The target was a SPOR domain-containing protein from Rhodobacterales. The site lay across two helical stretches, rich in charged side chains, and a neighbouring loop and strand.

The target sequence: MTKTLTGKFASADTARNAHEDLIDTGFPSEVVYLDRDRGEVKVITSADAAPEAREVLRRHKPIGIEETQG

The starting binder, an antibody Fv: VH: QVQLQQSGPEDVKPGASVKISCKASGYSISTYGYDWNWVKQSPGKGLEWLAHIRHYGATDYNPSLKSRATLTVDKSSSTVYLELRSLTSEDSSVYYCARMIFIDDTTVFDYWGQGTTVTVSS VL: DIVMTQTPSSLPVSLGDQASISCRSSQSLVDFEGINFLEWYLQKPGQSPKLLIYKASTRASGVPDRFSGSGSGTDFTLKISRVEAEDLGIYYCFQSLETPYTFGAGTKLELK

Modelled complex:
Amino acid sequence: MTKTLTGKFASADTARNAHEDLIDTGFPSEVVYLDRDRGEVKVITSADAAPEAREVLRRHKPIGIEETQG
Amino acid sequence: QVQLQQSGPEDVKPGASVKISCKASGYSISTYGYDWNWVKQSPGKGLEWLAHIRHYGATDYNPSLKSRATLTVDKSSSTVYLELRSLTSEDSSVYYCARMIFIDDTTVFDYWGQGTTVTVSS
Amino acid sequence: DIVMTQTPSSLPVSLGDQASISCRSSQSLVDFEGINFLEWYLQKPGQSPKLLIYKASTRASGVPDRFSGSGSGTDFTLKISRVEAEDLGIYYCFQSLETPYTFGAGTKLELK
């Protein structure tokens, strides 16, 4: 079962920092997507890894986080 | 015990540059989720956040610095540097480094350096 | 930039008095999950600042329960129920919601 977390940020630079942090934390680059124009980061992860991904996103002070299954 | 040890006082002339350091000693945690921050304290103006750098090199600067500052990190020595250029008397202050950590769903400054006094005089 | 307005600038007290310090922000400090990114720091004479309160009302480890924080959104208060000599110094409120992070101007707690 997979989950997609979308972190929404106030600026493109903040989104880029969160993207780099996810990669440094150990998420494969193939499942972490940066949308600089929208200021968003998406990470596709297992249900077991979703809490860790969420913590990484949260420490970059997002303006929102959405979670979807599938 | 984590301690932030800063470089000693600087006396410089207007127009010069200064580079001050902040070294984490004791139990050094140089992992993701920690930011090194610099905070300026000037007489009569209190505390002003200047900038931060993450362990992987990402930076944010207060626009008040007018692009006169550069932060760098040396991971092998757990040391962060603040370089200030084109100094004026308005830069005469005490400069603190502070570690910001993520705990309990928020961020806080948990450790502060002892401060570095910079005096700019003609 | 979020402006932090702190009052009073100076607060003369006698030991054992209650003390109250106000901090107002120009924007809400509440994030999308309802967390207030408001902190209080104390700087004692000759020392670096130290954390007292985070999330508006949570005491940091080792901080005595005579310190309490309250408020949400844009209006915040720090109270000291019985001032002791070790409490003297300058108190700063601080927002860490968005860069540039900003401090209040400080409140000097001093003896009458």

Every structure and outcome here came from a prediction model, so the effects on binding are plausible estimates rather than measurements. Numbering runs sequentially along each chain. Binder residues carry VH or VL, and the others belong to the target. Each trial added a mutation to the best design so far, called the reference.

The first trial, VH F102E in CDR-H3, was strongly disfavored by the calculation. The ring had rested against Glu55, Arg58 and Arg59, and with glutamate the model could not place the antibody reliably. Despite the nearby arginines, a negative charge apparently could not replace a broad nonpolar surface.

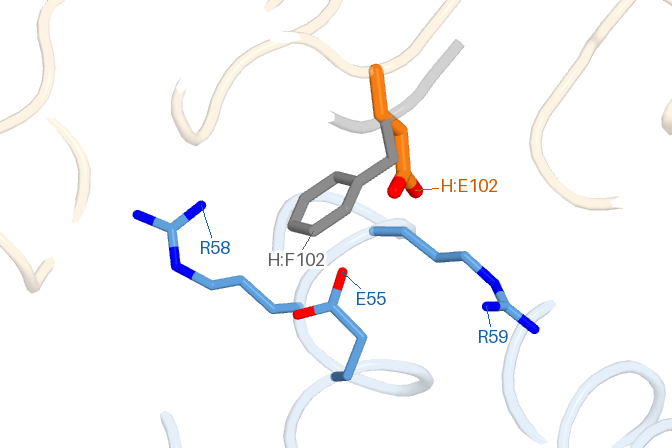
VH F102E beside Glu55, Arg58 and Arg59, with the old side chain gray, the new one orange and target residues blue. These views use one predicted model apiece and draw its polar contacts as dashes; the text goes by what most predictions agree on, which may be fewer bonds.

VL L97I, in CDR-L3, left predicted binding about the same. Both isomers merely grazed Lys61, although VH Tyr32 lost its packing against Thr25. The reference kept leucine.

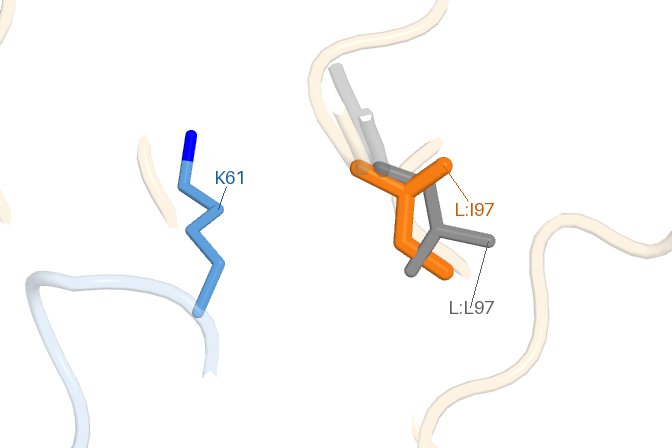
VL L97I near Lys61.

Next door, VL E98D gave a better predicted binder and became the reference. Neither acid held a steady contact with the target, though VH Tyr56 now leaned on His60. Shortening the side chain may have helped the loop settle, but the local contacts did not explain the gain.

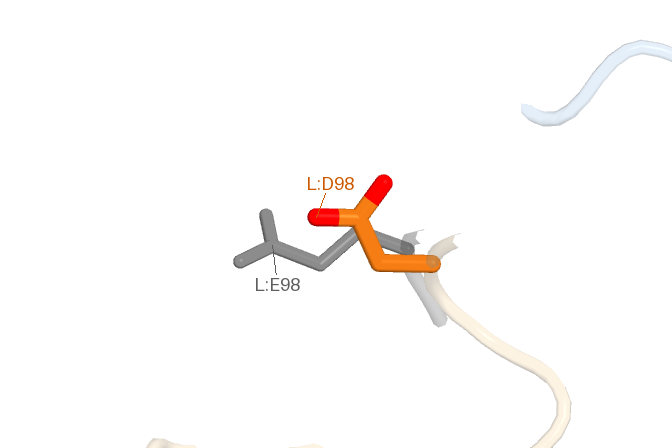
VL E98D, with no target residue close enough to draw.

The calculation disfavored VH D60R, in CDR-H2. The aspartate had only brushed Asn17, whereas arginine formed a salt bridge with Asp21. However, the antibody also bound in a different pose, and the new ion pair presumably did not make up for that rearrangement.

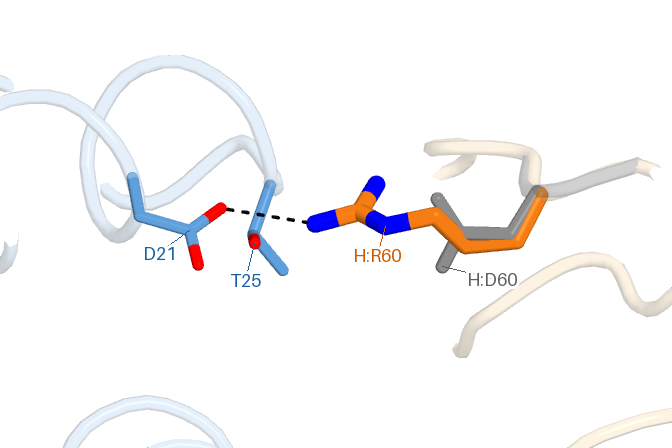
VH D60R near Asp21 and Thr25, with the old binder laid onto the new pose.

VL L97M made a poorer predicted binder. Leucine's faint contact with Lys61 disappeared, and methionine found no lasting replacement. A flexible, unbranched chain may have supported this part of the loop less well.

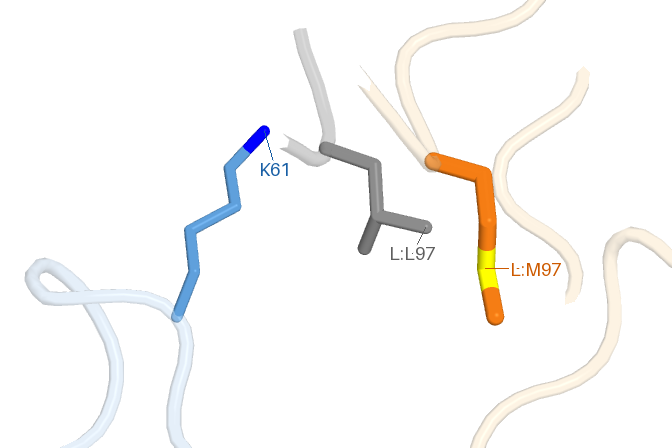
VL L97M near Lys61.

VH H55Y, in CDR-H2, was heavily disfavored. Histidine had formed a hydrogen bond with Asp24, and with tyrosine no dependable complex emerged. The longer side chain probably could not offer its hydroxyl to that carboxylate within the same space.

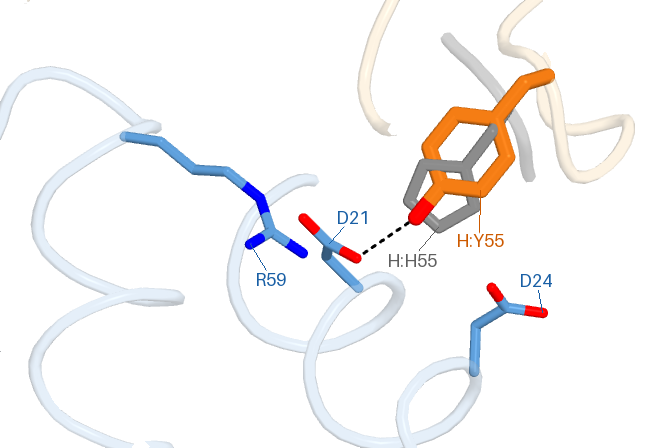
VH H55Y beside Asp21, Asp24 and Arg59.

In CDR-L1, VL D31N was favored and became the new reference. Aspartate had made a salt bridge with Arg58, while the neutral asparagine packed against Ile63 instead. Across the interface, VH Arg54 gave up a hydrogen bond to His60 and gained both a hydrogen bond and packing with Asn17. VH Phe102 left Glu55, VH Asp105 lost a backbone hydrogen bond with Arg58, and VH Asp60 came close to the like-charged Asp13.

Why might a salt bridge have been expendable? VL Glu33 and VH Asp105 also paired with Arg58, so removing a charge may have eased crowding among the acids.

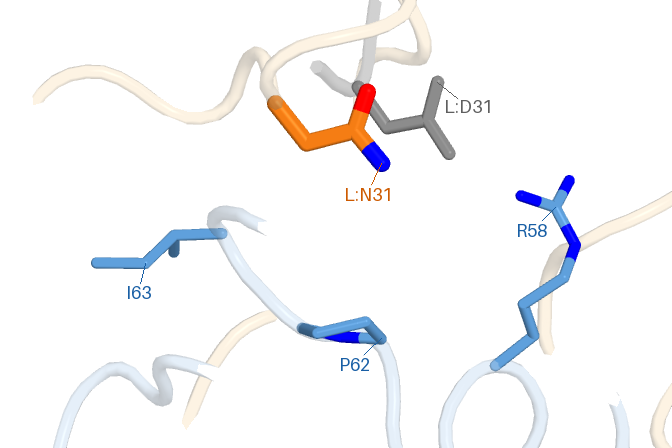
VL D31N with Arg58, Pro62 and Ile63.

VH F102V produced a much poorer predicted binder. Phenylalanine had covered both Arg58 and Arg59, but valine reached only Arg59, and the hydrogen bond from VH Arg54 to Asn17 was lost.

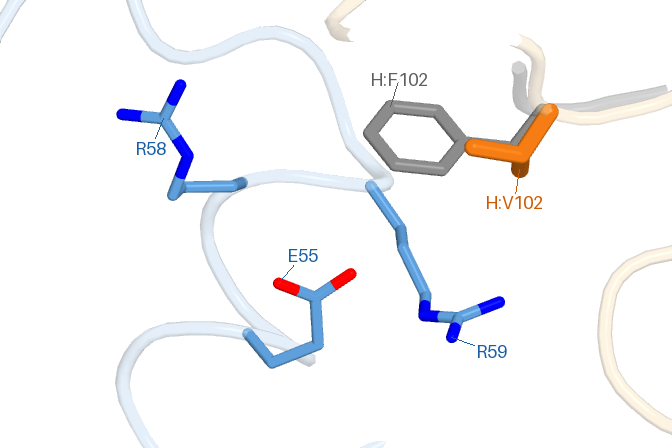
VH F102V near Glu55, Arg58 and Arg59.

The larger aliphatic side chain of VH F102L was also strongly disfavored. Leucine likewise kept Arg59 and let go of Arg58. Taken with glutamate and valine, this suggested that the site needed a flat aromatic face, which can lie along arginine side chains and attract their positive charge.

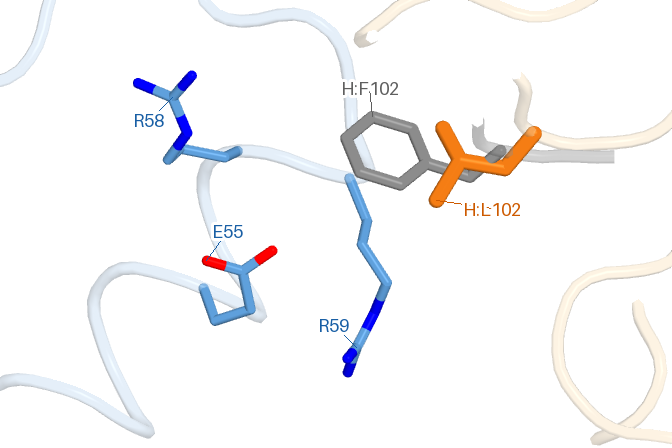
VH F102L near Glu55, Arg58 and Arg59.

With VL L97W, the antibody was a poorer predicted binder. Leucine had lightly touched Ala10, Lys61 and Ile63, and the bulky indole only skimmed Lys61 and Pro62. Meanwhile VH Arg54 lost its hold on Asn17, and VH Asp60 lost a salt bridge with Arg16. Given the isoleucine and methionine results, a compact, branched side chain seemed to fit best.

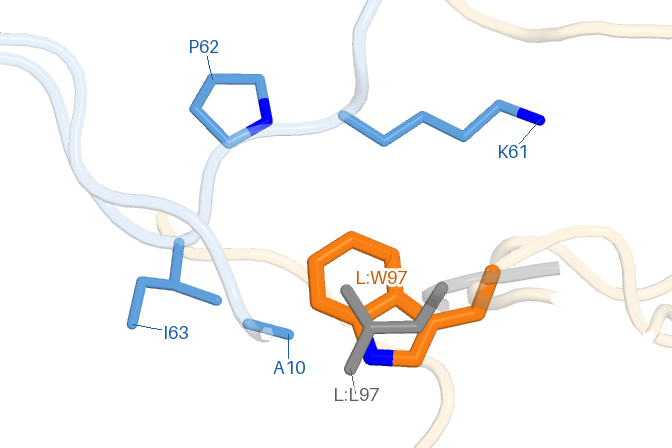
VL L97W among Ala10, Lys61, Pro62 and Ile63.

VH D105P, in CDR-H3, was sharply disfavored. The salt bridge to Arg58 gave way to glancing contacts with Arg58 and Lys61. Neighbouring VH Asp104 took up the pairing with Arg58, but also approached the negative Glu55. Proline both removed a charge and constrained the backbone, and either could have mattered.

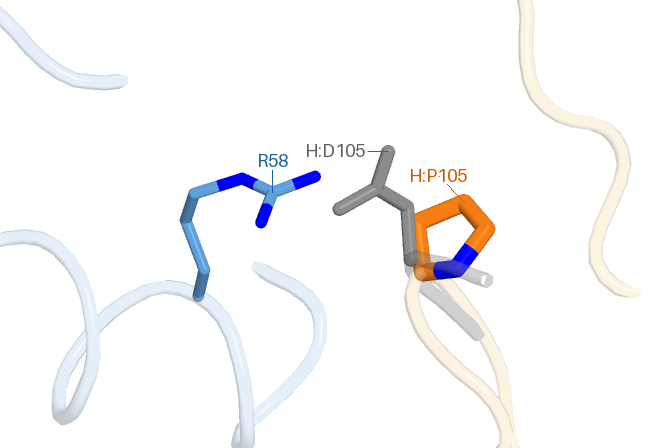
VH D105P beside Arg58.

VH A58S, in CDR-H2, made no appreciable difference to predicted binding and was not kept. Alanine had sat just within reach of Arg16, Asn17 and Glu20, and serine formed hydrogen bonds with them. Those bonds may simply have replaced equally good ones to water.

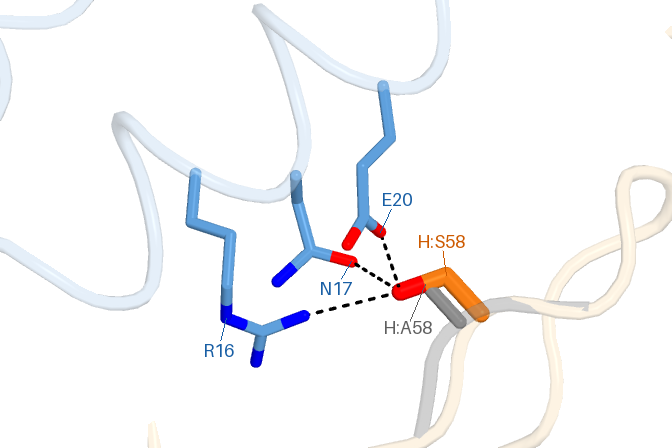
VH A58S with Arg16, Asn17 and Glu20.

The calculation favored VL T99L, in CDR-L3, and it joined the reference. Threonine had made no persistent contact, whereas leucine packed against Asp13 and Thr14. VL Asn31 gained a hydrogen bond to the backbone of Pro62, while VL Asp98 lost one to Thr14. The longer nonpolar side chain probably helped by covering the carbon-rich parts of these polar helix residues.

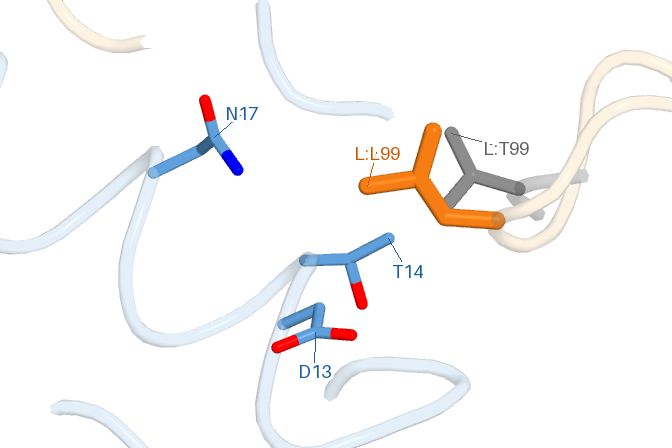
VL T99L with Asp13, Thr14 and Asn17.

Restoring glutamate with VL D98E gave a far poorer predicted binder. By now the aspartate packed against Ala10 and formed a hydrogen bond with Ser11, and glutamate sustained neither. VL Phe32 gained contact with Pro62, but VH Tyr32 lost its hydrogen bond to Asp21 and VH Arg54 came away from Asn17. With the charge unchanged, side-chain length was the likely cause, consistent with the earlier preference for aspartate.

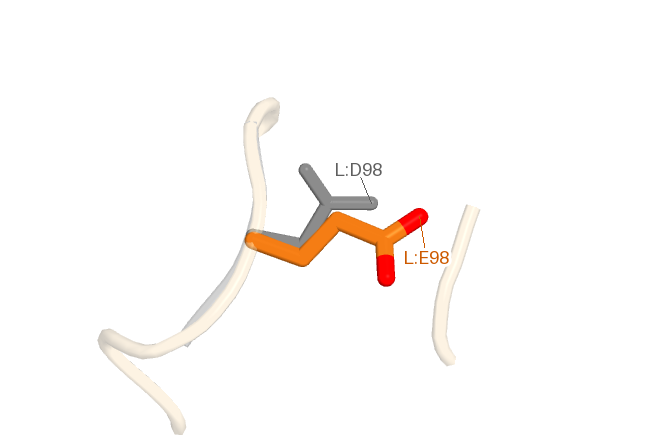
VL D98E, with the old binder laid onto the new pose and no target residue close enough to draw.

VH Y56N, in CDR-H2, was neither favored nor disfavored, so tyrosine stayed. It had formed hydrogen bonds with Asn17, including its backbone, and packed against Glu20, Asp21, Asp24 and His60. Asparagine offered just a hydrogen bond to Asp24. VH Arg54 also lost its hydrogen bond to Asn17 and VL Leu99 left Asp13, while VH Asp60 moved away from that same acid. Relief of repulsion may have offset some losses, but the contacts did not fully explain the tie.

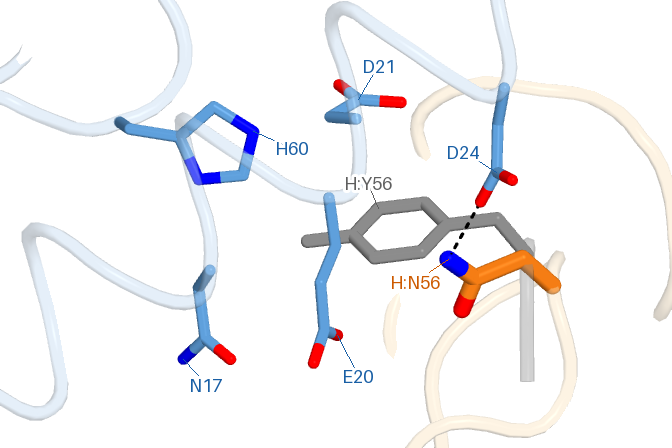
VH Y56N among Asn17, Glu20, Asp21, Asp24 and His60.

The best design overall therefore carried VL E98D, D31N and T99L, with VH unchanged. It was a far better predicted binder than the start, with a confidently modelled interface.

Its sequence: VH: QVQLQQSGPEDVKPGASVKISCKASGYSISTYGYDWNWVKQSPGKGLEWLAHIRHYGATDYNPSLKSRATLTVDKSSSTVYLELRSLTSEDSSVYYCARMIFIDDTTVFDYWGQGTTVTVSS VL: DIVMTQTPSSLPVSLGDQASISCRSSQSLVNFEGINFLEWYLQKPGQSPKLLIYKASTRASGVPDRFSGSGSGTDFTLKISRVEAEDLGIYYCFQSLDLPYTFGAGTKLELK

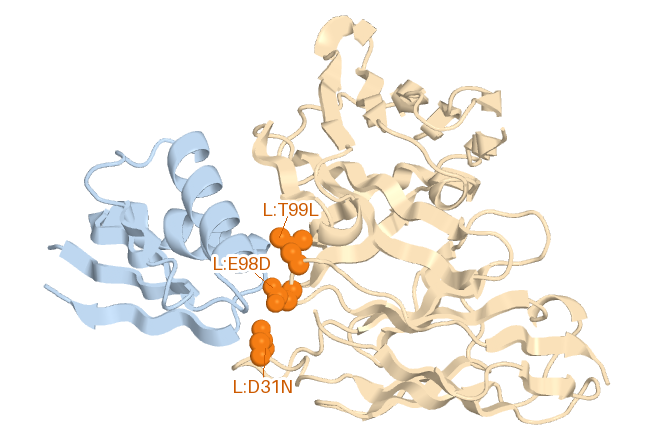
The final complex, with the target pale blue, the binder pale orange and the side chains that differ from the start as orange spheres.

So what did this target want? Around Arg58 and Arg59, the predictions favored an aromatic ring at VH 102 and aspartate at VH 105, with VL Glu33 also pairing with Arg58 and a neutral amide at VL 31. Near the start of the first helix, they favored a short acid at VL 98 and leucine at VL 99, beside a branched aliphatic residue at VL 97. Histidine suited VH 55, facing Asp24.

Other modelled contacts were never varied. VH Thr107, VL Tyr101 and the backbone of VL Ser96 formed hydrogen bonds with Lys61, VL Phe37 packed against it, and VL Phe32 lay along Ile63 to Ile65.

The predictions argued against glutamate or aliphatic residues at VH 102, proline at VH 105, tyrosine at VH 55, arginine at VH 60, methionine or tryptophan at VL 97, and the longer acid at VL 98. On this charged surface, they favored well-fitted side chains over simply adding salt bridges or hydrogen bonds.